# Mutating a minibinder against phage DNA packaging protein Nu1

The target was the phage DNA packaging protein Nu1, from Negativicutes.

Target sequence: MAGEKSSRARVTEENKFIFSTADTCDFFQVSRETLSNWEKKGAPKAGRGKWNIKTLMEWKFDGRHTDSPGVRKLKAEAALKEIKKEQEAIRLAVQEGKFISVEQVTRELTRKLANLKKSMLAMGHLVASNLASLDMEAAEIAKAEVDKRVKEALTEMAEGRLYRGRTKKKEK

Starting binder: MLFYLLSKIFKAIEYVPEEDEEGLREIRSILEFLLENSDPFGGGDPRLRSVLEYLLEIVERRERRRR

Backbone model:
Amino acid sequence: MAGEKSSRARVTEENKFIFSTADTCDFFQVSRETLSNWEKKGAPKAGRGKWNIKTLMEWKFDGRHTDSPGVRKLKAEAALKEIKKEQEAIRLAVQEGKFISVEQVTRELTRKLANLKKSMLAMGHLVASNLASLDMEAAEIAKAEVDKRVKEALTEMAEGRLYRGRTKKKEK
Amino acid sequence: MLFYLLSKIFKAIEYVPEEDEEGLREIRSILEFLLENSDPFGGGDPRLRSVLEYLLEIVERRERRRR
């Protein structure tokens, strides 16, 4: 059976709206007691300590509104004003370049390391190509050795987290 | 920060009367802005983008239900 790869951080239709009880309380700005009361009133729960925010929002939209239409409009206007103030602050911060995405930095670093790997492995091929007319067996040995050492170096670099140590892996 | 902002947008959608075309359009505009600029706000959590997309879908459904 060719099972699905056990990939980390897979996002599926079901798990993309699944949040912890704490995050759910934070999203709806309610206490755990209030969220528990919602469950008693029929609010859907995805499992122990797991909540589907999409289905909760749908449940809230189907529920009764206690405020009059006029009060609802005033609350909507207040909420929109607050959101627009935050939107403007964010827009200005983006314009000034004050946000740097960790994802962007990680992606760029990963790409640069992949390019470095390709360049280093190309050296092995270049050496073999230049020697092949003279001694094919020697060319193959040289390429294999370069490739081996490049792979070892790149593996050590990927595993070498910041250790605050100097440049060497010293024994104590 | 985005999580709190999404909470406020949800409340605005909940409160806005179905007949308030201007309010719905304004919420839509804010959601479209956040989706266009989501990378700086979301910290890479795809679930937050999923919530943004669903909120936009809700607003679009309400706009279609108006005559």
């Amino acid at each position: 059976m060719a099972g699905e790869k056990s990939s980390r951080a897979r996002v599926t239709e079901e798990n993309k709206f699944i949040f912890s009880t704490a995050d759910t309380c934070d999203f709806f700005q309610v206490s755990r007691e209030t969220l528990s009361n919602w469950e008693k009133k029929g609010a859907p729960k995805a499992g122990r300590g797991k909540w589907n925010i999409k289905t909760l929002m749908e449940w809230k939209f189907d529920g009764r509104h206690t405020d009059s239409p006029g009060v609802r409009k005033l609350k909507a206007e207040a909420a929109l004003k607050e959101i627009k103030k935050e939107q403007e602050a964010i827009r200005l911060a983006v314009q000034e370049g004050k946000f740097i995405s960790v994802e962007q930095v990680t992606r760029e670093l990963t790409r640069k390391l992949a390019n470095l790997k390709k360049s280093m492995l190309a050296m092995g091929h270049l050496v073999a190509s230049n020697l092949a007319s003279l001694d094919m067996e020697a060319a193959e040995i040289a390429k294999a050795e370069v490739d081996k050492r490049v792979k070892e170096a790149l593996t050590e670099m990927a595993e070498g987290r910041l250790y605050r140590g100097r440049t060497k892996k010293k024994e104590k | 920060m985005l999580f709190y902002l999404l909470s406020k947008i949800f409340k605005a959608i909940e409160y806005v009367p179905e007949e308030d075309e201007e309010g719905l359009r304004e919420i839509r505009s804010i959601l479209e802005f956040l989706l266009e600029n989501s990378d700086p706000f979301g910290g890479g959590d795809p679930r937050l983008r999923s919530v943004l997309e669903y909120l936009l879908e809700i607003v679009e459904r309400r706009e279609r239900r108006r005559r």

Every structure and binding outcome here was predicted, and none was measured.

## Round 1: Phe10→Val/Tyr54→Phe

In the starting binder, the first reference, Phe10 (helix 1) touched target Phe28, Met57, Lys60 and Phe61, while Tyr54 (helix 3) met target Phe17, Lys54, Met57 and Glu58. For this binder, the pair was predicted to be binding-neutral and was not kept. Val10 found target Phe27, Phe28 and Phe61. Phe54 retained its packing but lost a hydrogen bond to target Glu58, suggesting that the hydroxyl was dispensable.

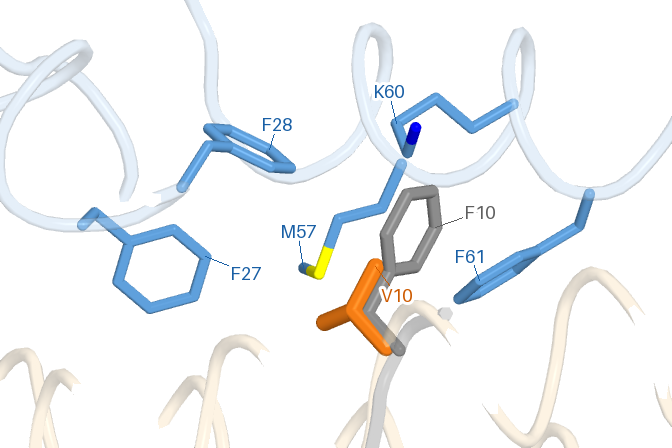
Phe10→Val, old side chain gray and new orange, with target Phe27, Phe28, Met57, Lys60 and Phe61 in blue. The close-ups each come from a single predicted structure, whose polar contacts are dashed; the text follows the consensus of the predictions, so the two can differ.

## Round 2: Gly44→His

Binder Gly44 sat in a loop without a lasting target contact. With histidine in place, the modelled target was engaged about as well as by the reference, which stayed. His44 found no steady partner either, probably explaining the indifference.

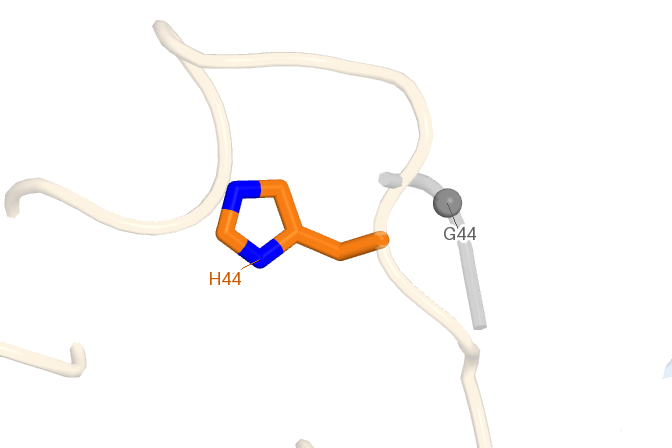
Gly44→His, with the old binder overlaid on the new pose and no target residue close enough to draw.

## Round 3: Pro17→Val/Arg62→Lys

Binder Pro17 (loop) grazed target Arg72, and Arg62 (helix 3) grazed target Phe61. Adding both mutations was expected to make little difference, and neither was kept. Binder Tyr15 gained a backbone hydrogen bond to target Arg72, but Lys62 brought a like charge near that arginine, perhaps offsetting it.

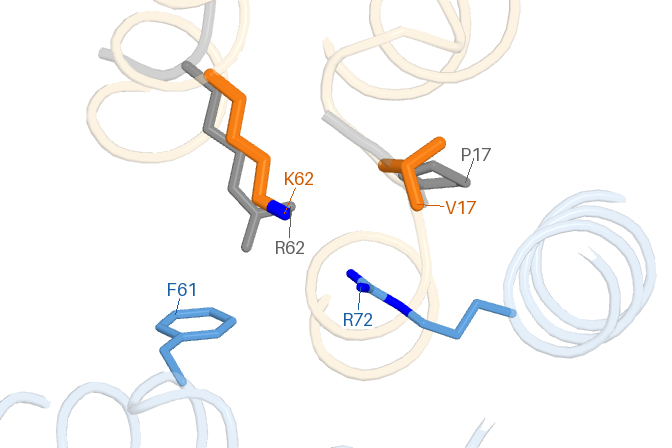
Pro17→Val/Arg62→Lys with target Phe61 and Arg72.

## Round 4: Val16→Ala/Asp20→Pro

In the binder's loop, Val16 rested on target Ala76 and Asp20 brushed target Lys73. I read the prediction as a non-event for binding, and the reference stood. Ala16 scarcely reached its partner and Pro20 had none, so the original side chains probably contributed little.

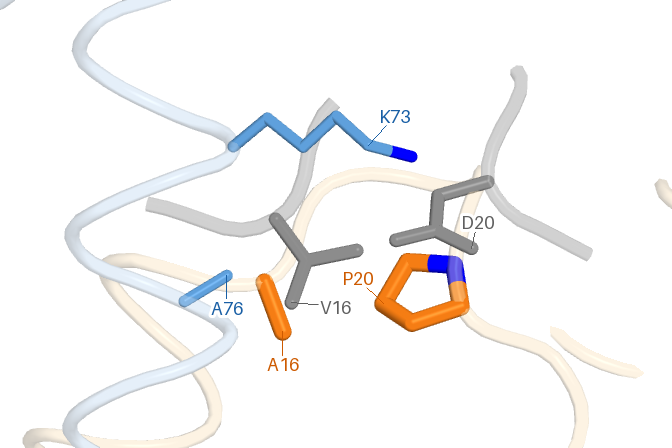
Val16→Ala/Asp20→Pro with target Lys73 and Ala76.

## Round 5: Arg47→Gly

Binder Arg47 (helix 3) lay against target Lys16 and Phe19 and hydrogen-bonded to the backbone of target Ile18. The mutation amounted to a predicted downgrade and was dropped. Gly47 only skimmed this patch, presumably because it had no side chain to span the gap.

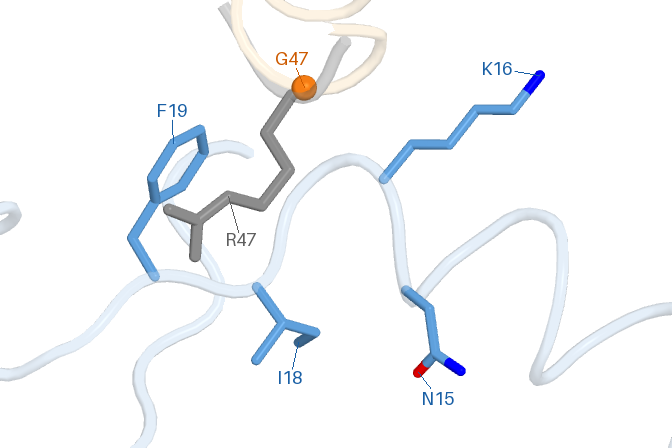
Arg47→Gly with target Asn15, Lys16, Ile18 and Phe19.

## Round 6: Ile9→Trp/Tyr54→Gln

Binder Ile9 (helix 1) touched target Ile83, and Tyr54 covered the patch around target Phe17 and Met57. For this binder, the pair greatly hindered predicted binding and was discarded. No reliable pose emerged, so contacts could not explain why. Crowding by tryptophan and loss of the aromatic ring at 54 were both plausible.

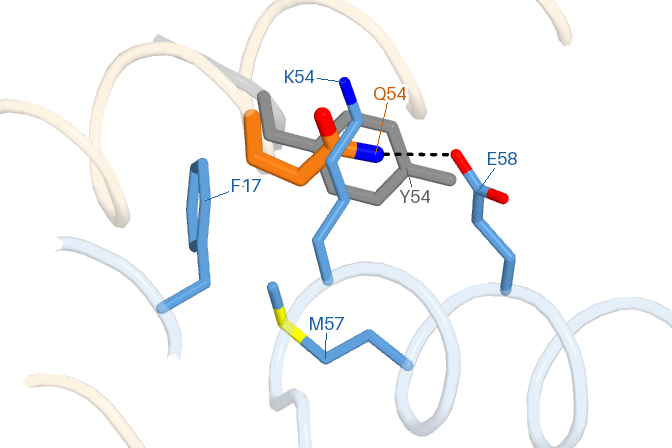
Tyr54→Gln with target Phe17, Lys54, Met57 and Glu58.

## Round 7: Tyr54→Phe/Ile58→Arg

Binder Tyr54 hydrogen-bonded to target Glu58, and Ile58, one helical turn along, touched target Phe61. With both mutations in place, the modelled target was engaged far better, and this design became the reference.

Phe54 lost the hydrogen bond but extended its packing to target Phe61, which Arg58 also touched. Binder Tyr15 and Val16 gained backbone hydrogen bonds to target Arg72. Arginine can lay its positive group against an aromatic ring, a possible advantage here, although this round alone could not apportion credit.

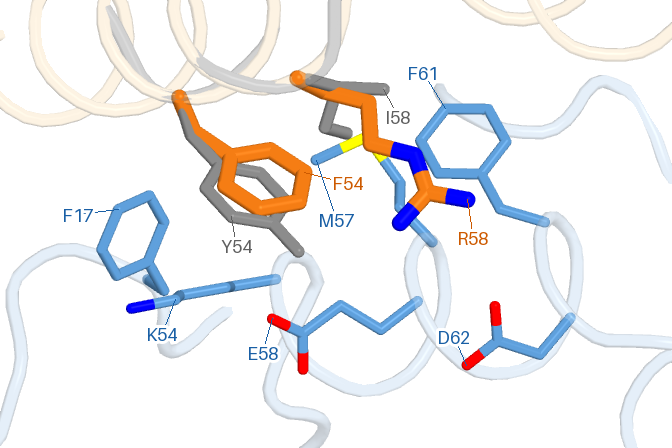
Tyr54→Phe/Ile58→Arg with target Phe17, Lys54, Met57, Glu58, Phe61 and Asp62.

## Round 8: Ser7→Gly/Pro40→Val

Binder Ser7 (helix 1) nestled against target Phe27 and hydrogen-bonded to its backbone, while Pro40 (loop) touched target Val94. Adding the pair was expected to weaken binding, so it was rejected. Gly7 lost the bond, and Val40 met target Phe99 instead. The missing hydroxyl, a looser helix or the altered loop could have been responsible.

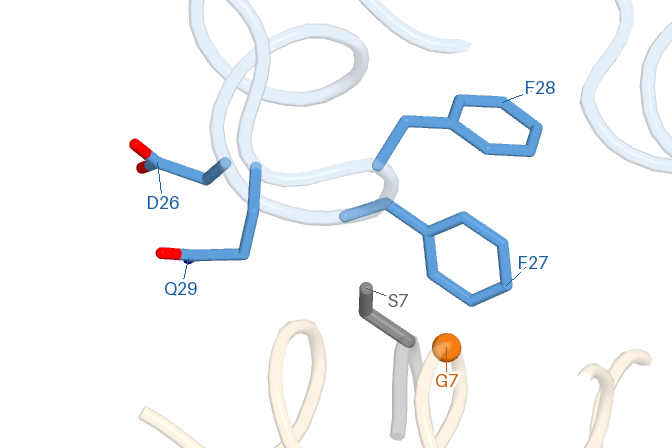
Ser7→Gly with target Asp26, Phe27, Phe28 and Gln29.

## Round 9: Ser7→Val/Arg47→Tyr

Binder Ser7 and Arg47 hydrogen-bonded to the target backbone at Phe27 and Ile18, respectively. As I saw it, this was a large predicted loss, and the reference stayed. Both replacements still packed against the target, but both bonds vanished, the pose shifted and binder Phe3 lost contacts. Hydrophobic contact apparently could not replace these polar anchors.

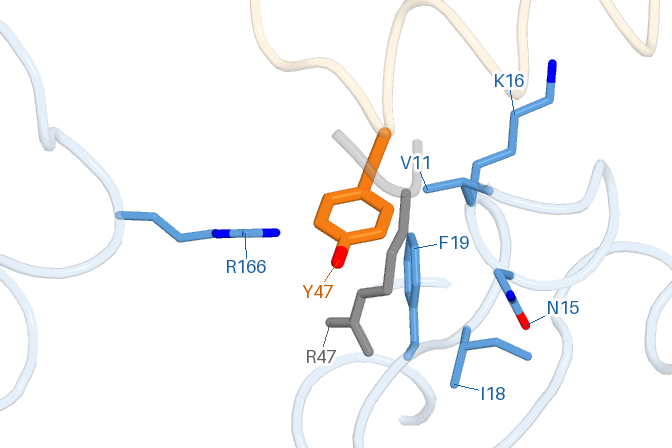
Arg47→Tyr with target residues including Lys16, Ile18 and Phe19.

## Round 10: Tyr15→Leu

Binder Tyr15 (helix 1) touched target Lys75 and Ala76, with a backbone hydrogen bond to target Arg72. The mutation counted as a predicted upgrade and entered the reference. Leu15 preserved those contacts, while binder Lys8 gained a salt bridge to target Glu86. Leucine's preference for helices may have helped, since the local contacts did not explain the gain.

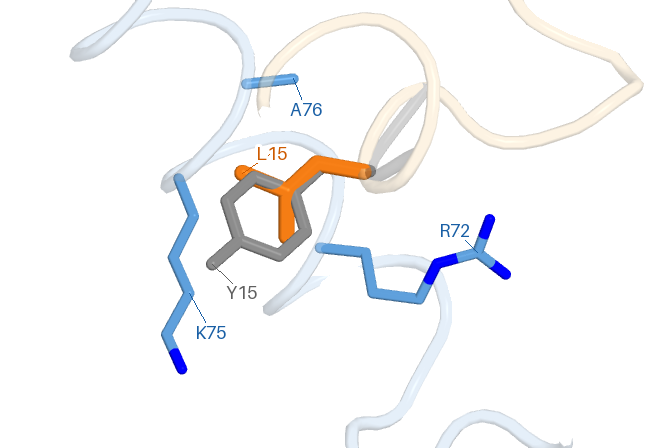
Tyr15→Leu with target Arg72, Lys75 and Ala76.

## Round 11: Ser7→Arg/Ser50→Ala

Binder Ser7 held the backbone of target Phe27, and Ser50 (helix 3) touched target Lys16 and Phe17. For this binder, the pair hindered predicted binding and was dropped. Ala50 kept its neighbours, whereas Arg7 bonded to the backbone of target Asp26 instead, and binder Phe10 lost target Phe27. The bulky arginine seemed the likelier cause.

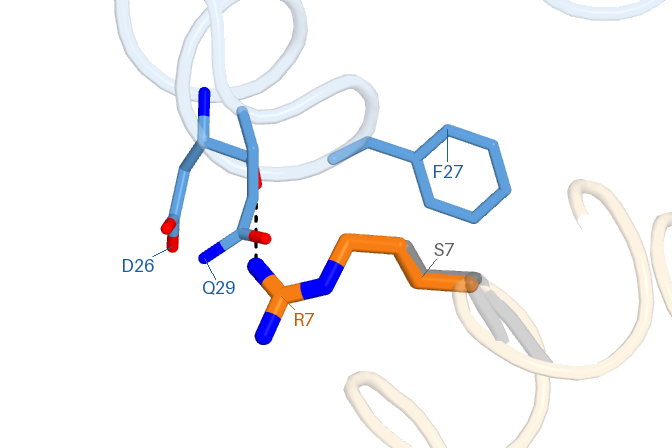
Ser7→Arg with target Asp26, Phe27 and Gln29.

## Round 12: Ser50→Ala/Arg66→Ala

Binder Ser50 lay against target Lys16 and Phe17, while Arg66, in the tail, had no stable partner. With both alanines in place, predicted engagement roughly matched the reference, which was retained. Ala50 packed as serine had, and binder Arg47 traded its bond to target Ile18 for a salt bridge with target Asp23. That trade had also occurred in round 11, further implicating Arg7 there.

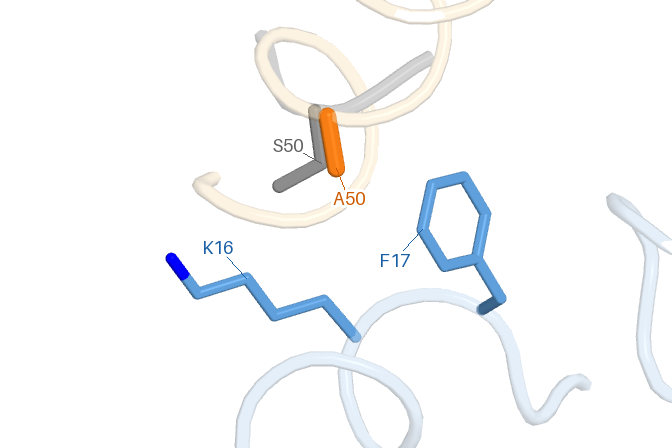
Ser50→Ala with target Lys16 and Phe17.

## Round 13: Arg58→Ile

Binder Arg58 leaned on target Phe61. Restoring isoleucine was expected to make binding much weaker, so arginine stayed. Ile58 made no lasting contact, and binder Phe10 lost target Phe27 and Phe61. This single mutation isolated the value of Arg58, which probably steadied the surrounding aromatic cluster.

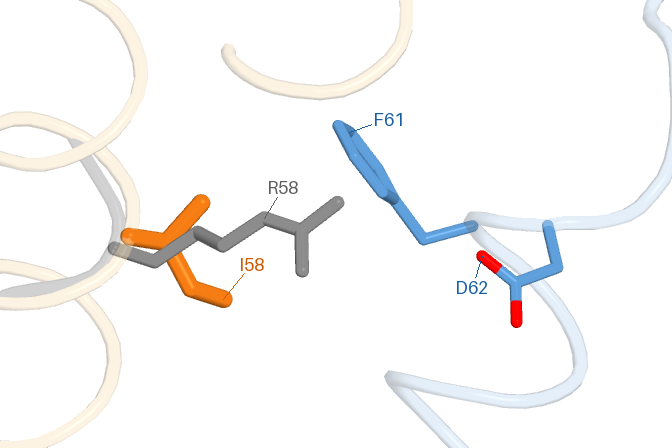
Arg58→Ile with target Phe61 and Asp62.

## Round 14: Ile13→Val/Leu48→Val

Binder Ile13 (helix 1) touched target Phe61, and Leu48 (helix 3) grazed target Phe19. I took the prediction as a loss for binding, and neither mutation was kept. Val13 still reached its partner, but Val48 did not. Shorter side chains or valine's poorer fit in helices may have loosened the interface.

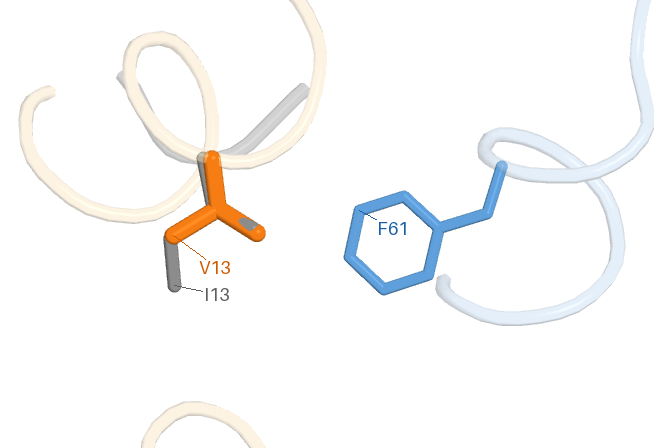
Ile13→Val with target Phe61.

## Round 15: Pro40→Met

In this reference, binder Pro40 had no persistent target contact. The mutation was a steep predicted downgrade and was rejected. Met40 reached target Val94, Phe99 and Ser101, so contacts did not explain the loss. Proline's rigidity may have mattered to the loop, consistent with round 8.

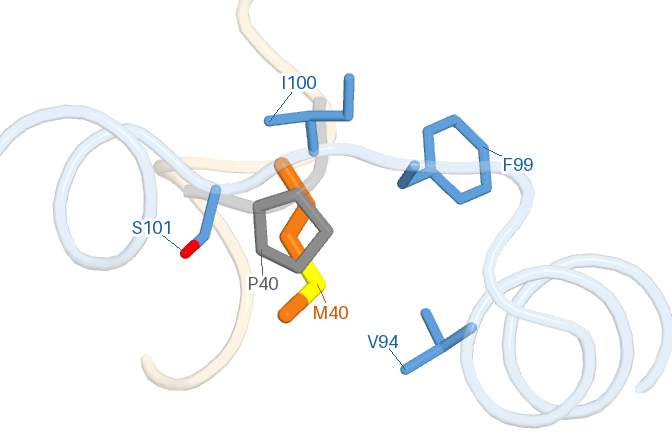
Pro40→Met with target Val94, Phe99, Ile100 and Ser101.

## Round 16: Ile13→Gly/Glu14→Tyr

On binder helix 1, Ile13 touched target Phe61 and Glu14 formed a salt bridge with target Lys60. For this binder, the pair severely hindered predicted binding and was discarded. Gly13 lost contact, Tyr14 moved to target Phe61 and His65, and binder Phe10 lost target Phe27 and Phe28. The new ring apparently could not compensate for the lost packing and charge pairing.

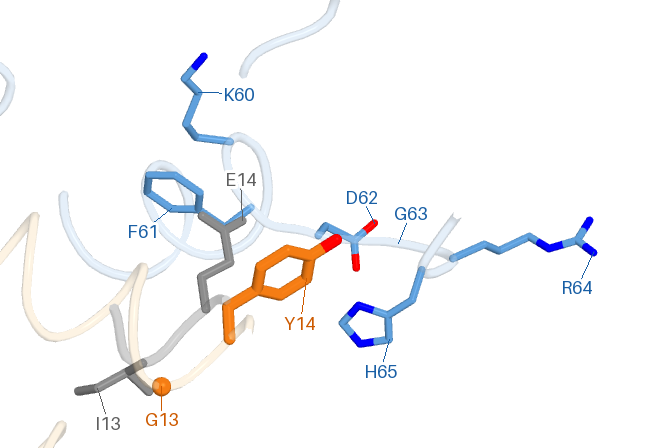
Ile13→Gly/Glu14→Tyr with target residues including Lys60, Phe61 and His65.

## Round 17: Phe3→Tyr

Binder Phe3 (helix 1) rested on target Asp26 and Phe27. With tyrosine in place, the modelled target was engaged far worse, and the reference stood. Tyr3 lay against target Phe19, Asp23 and Asp26, while binder positions 3, 7 and 10 all lost their packing against target Phe27. Accommodating the hydroxyl probably displaced the ring.

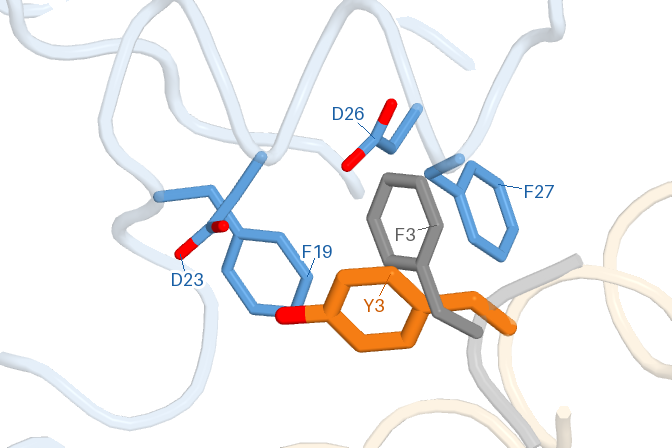
Phe3→Tyr with target Phe19, Asp23, Asp26 and Phe27.

## What the predictions favored

The best design came from round 10 and carried Tyr15→Leu/Tyr54→Phe/Ile58→Arg. It had a confidently modelled interface and was predicted to bind far better than the start.

Final binder: MLFYLLSKIFKAIELVPEEDEEGLREIRSILEFLLENSDPFGGGDPRLRSVLEFLLERVERRERRRR

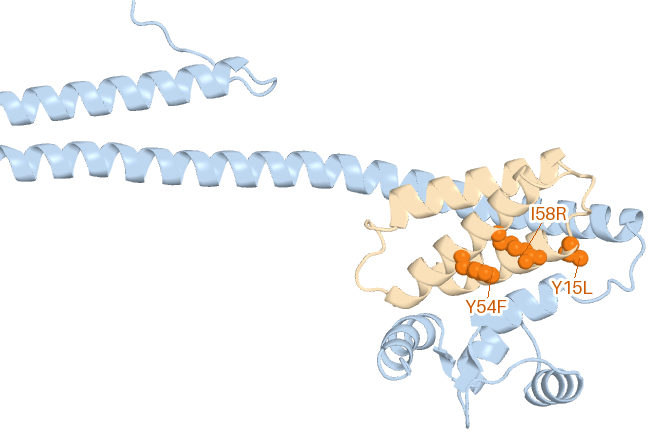
The final complex, target pale blue and binder pale orange, with side chains that differ from the start as orange spheres.

The predictions favored covering target Phe17, Phe27, Phe28, Met57 and Phe61 with hydrophobic binder side chains: Phe3, Phe10, Ile13 and an aromatic ring at 54. Arg58, beside target Phe61, was strongly preferred to isoleucine, and leucine was preferred to tyrosine at binder position 15. Around this core, they favored the binder's small, hydrogen-bonding Ser7, long Arg47 and rigid Pro40, with Glu14 opposite target Lys60, although the evidence for positions 7, 10, 13, 14 and 54 came only from paired mutations.

The binder changes to avoid were a hydroxyl on Phe3, glycine at contact positions, larger residues at 7 and replacement of Pro40, even when that added contacts. The mutations tried at binder positions 16, 17, 20, 44, 50, 62 and 66 appeared tolerated but offered no predicted gain.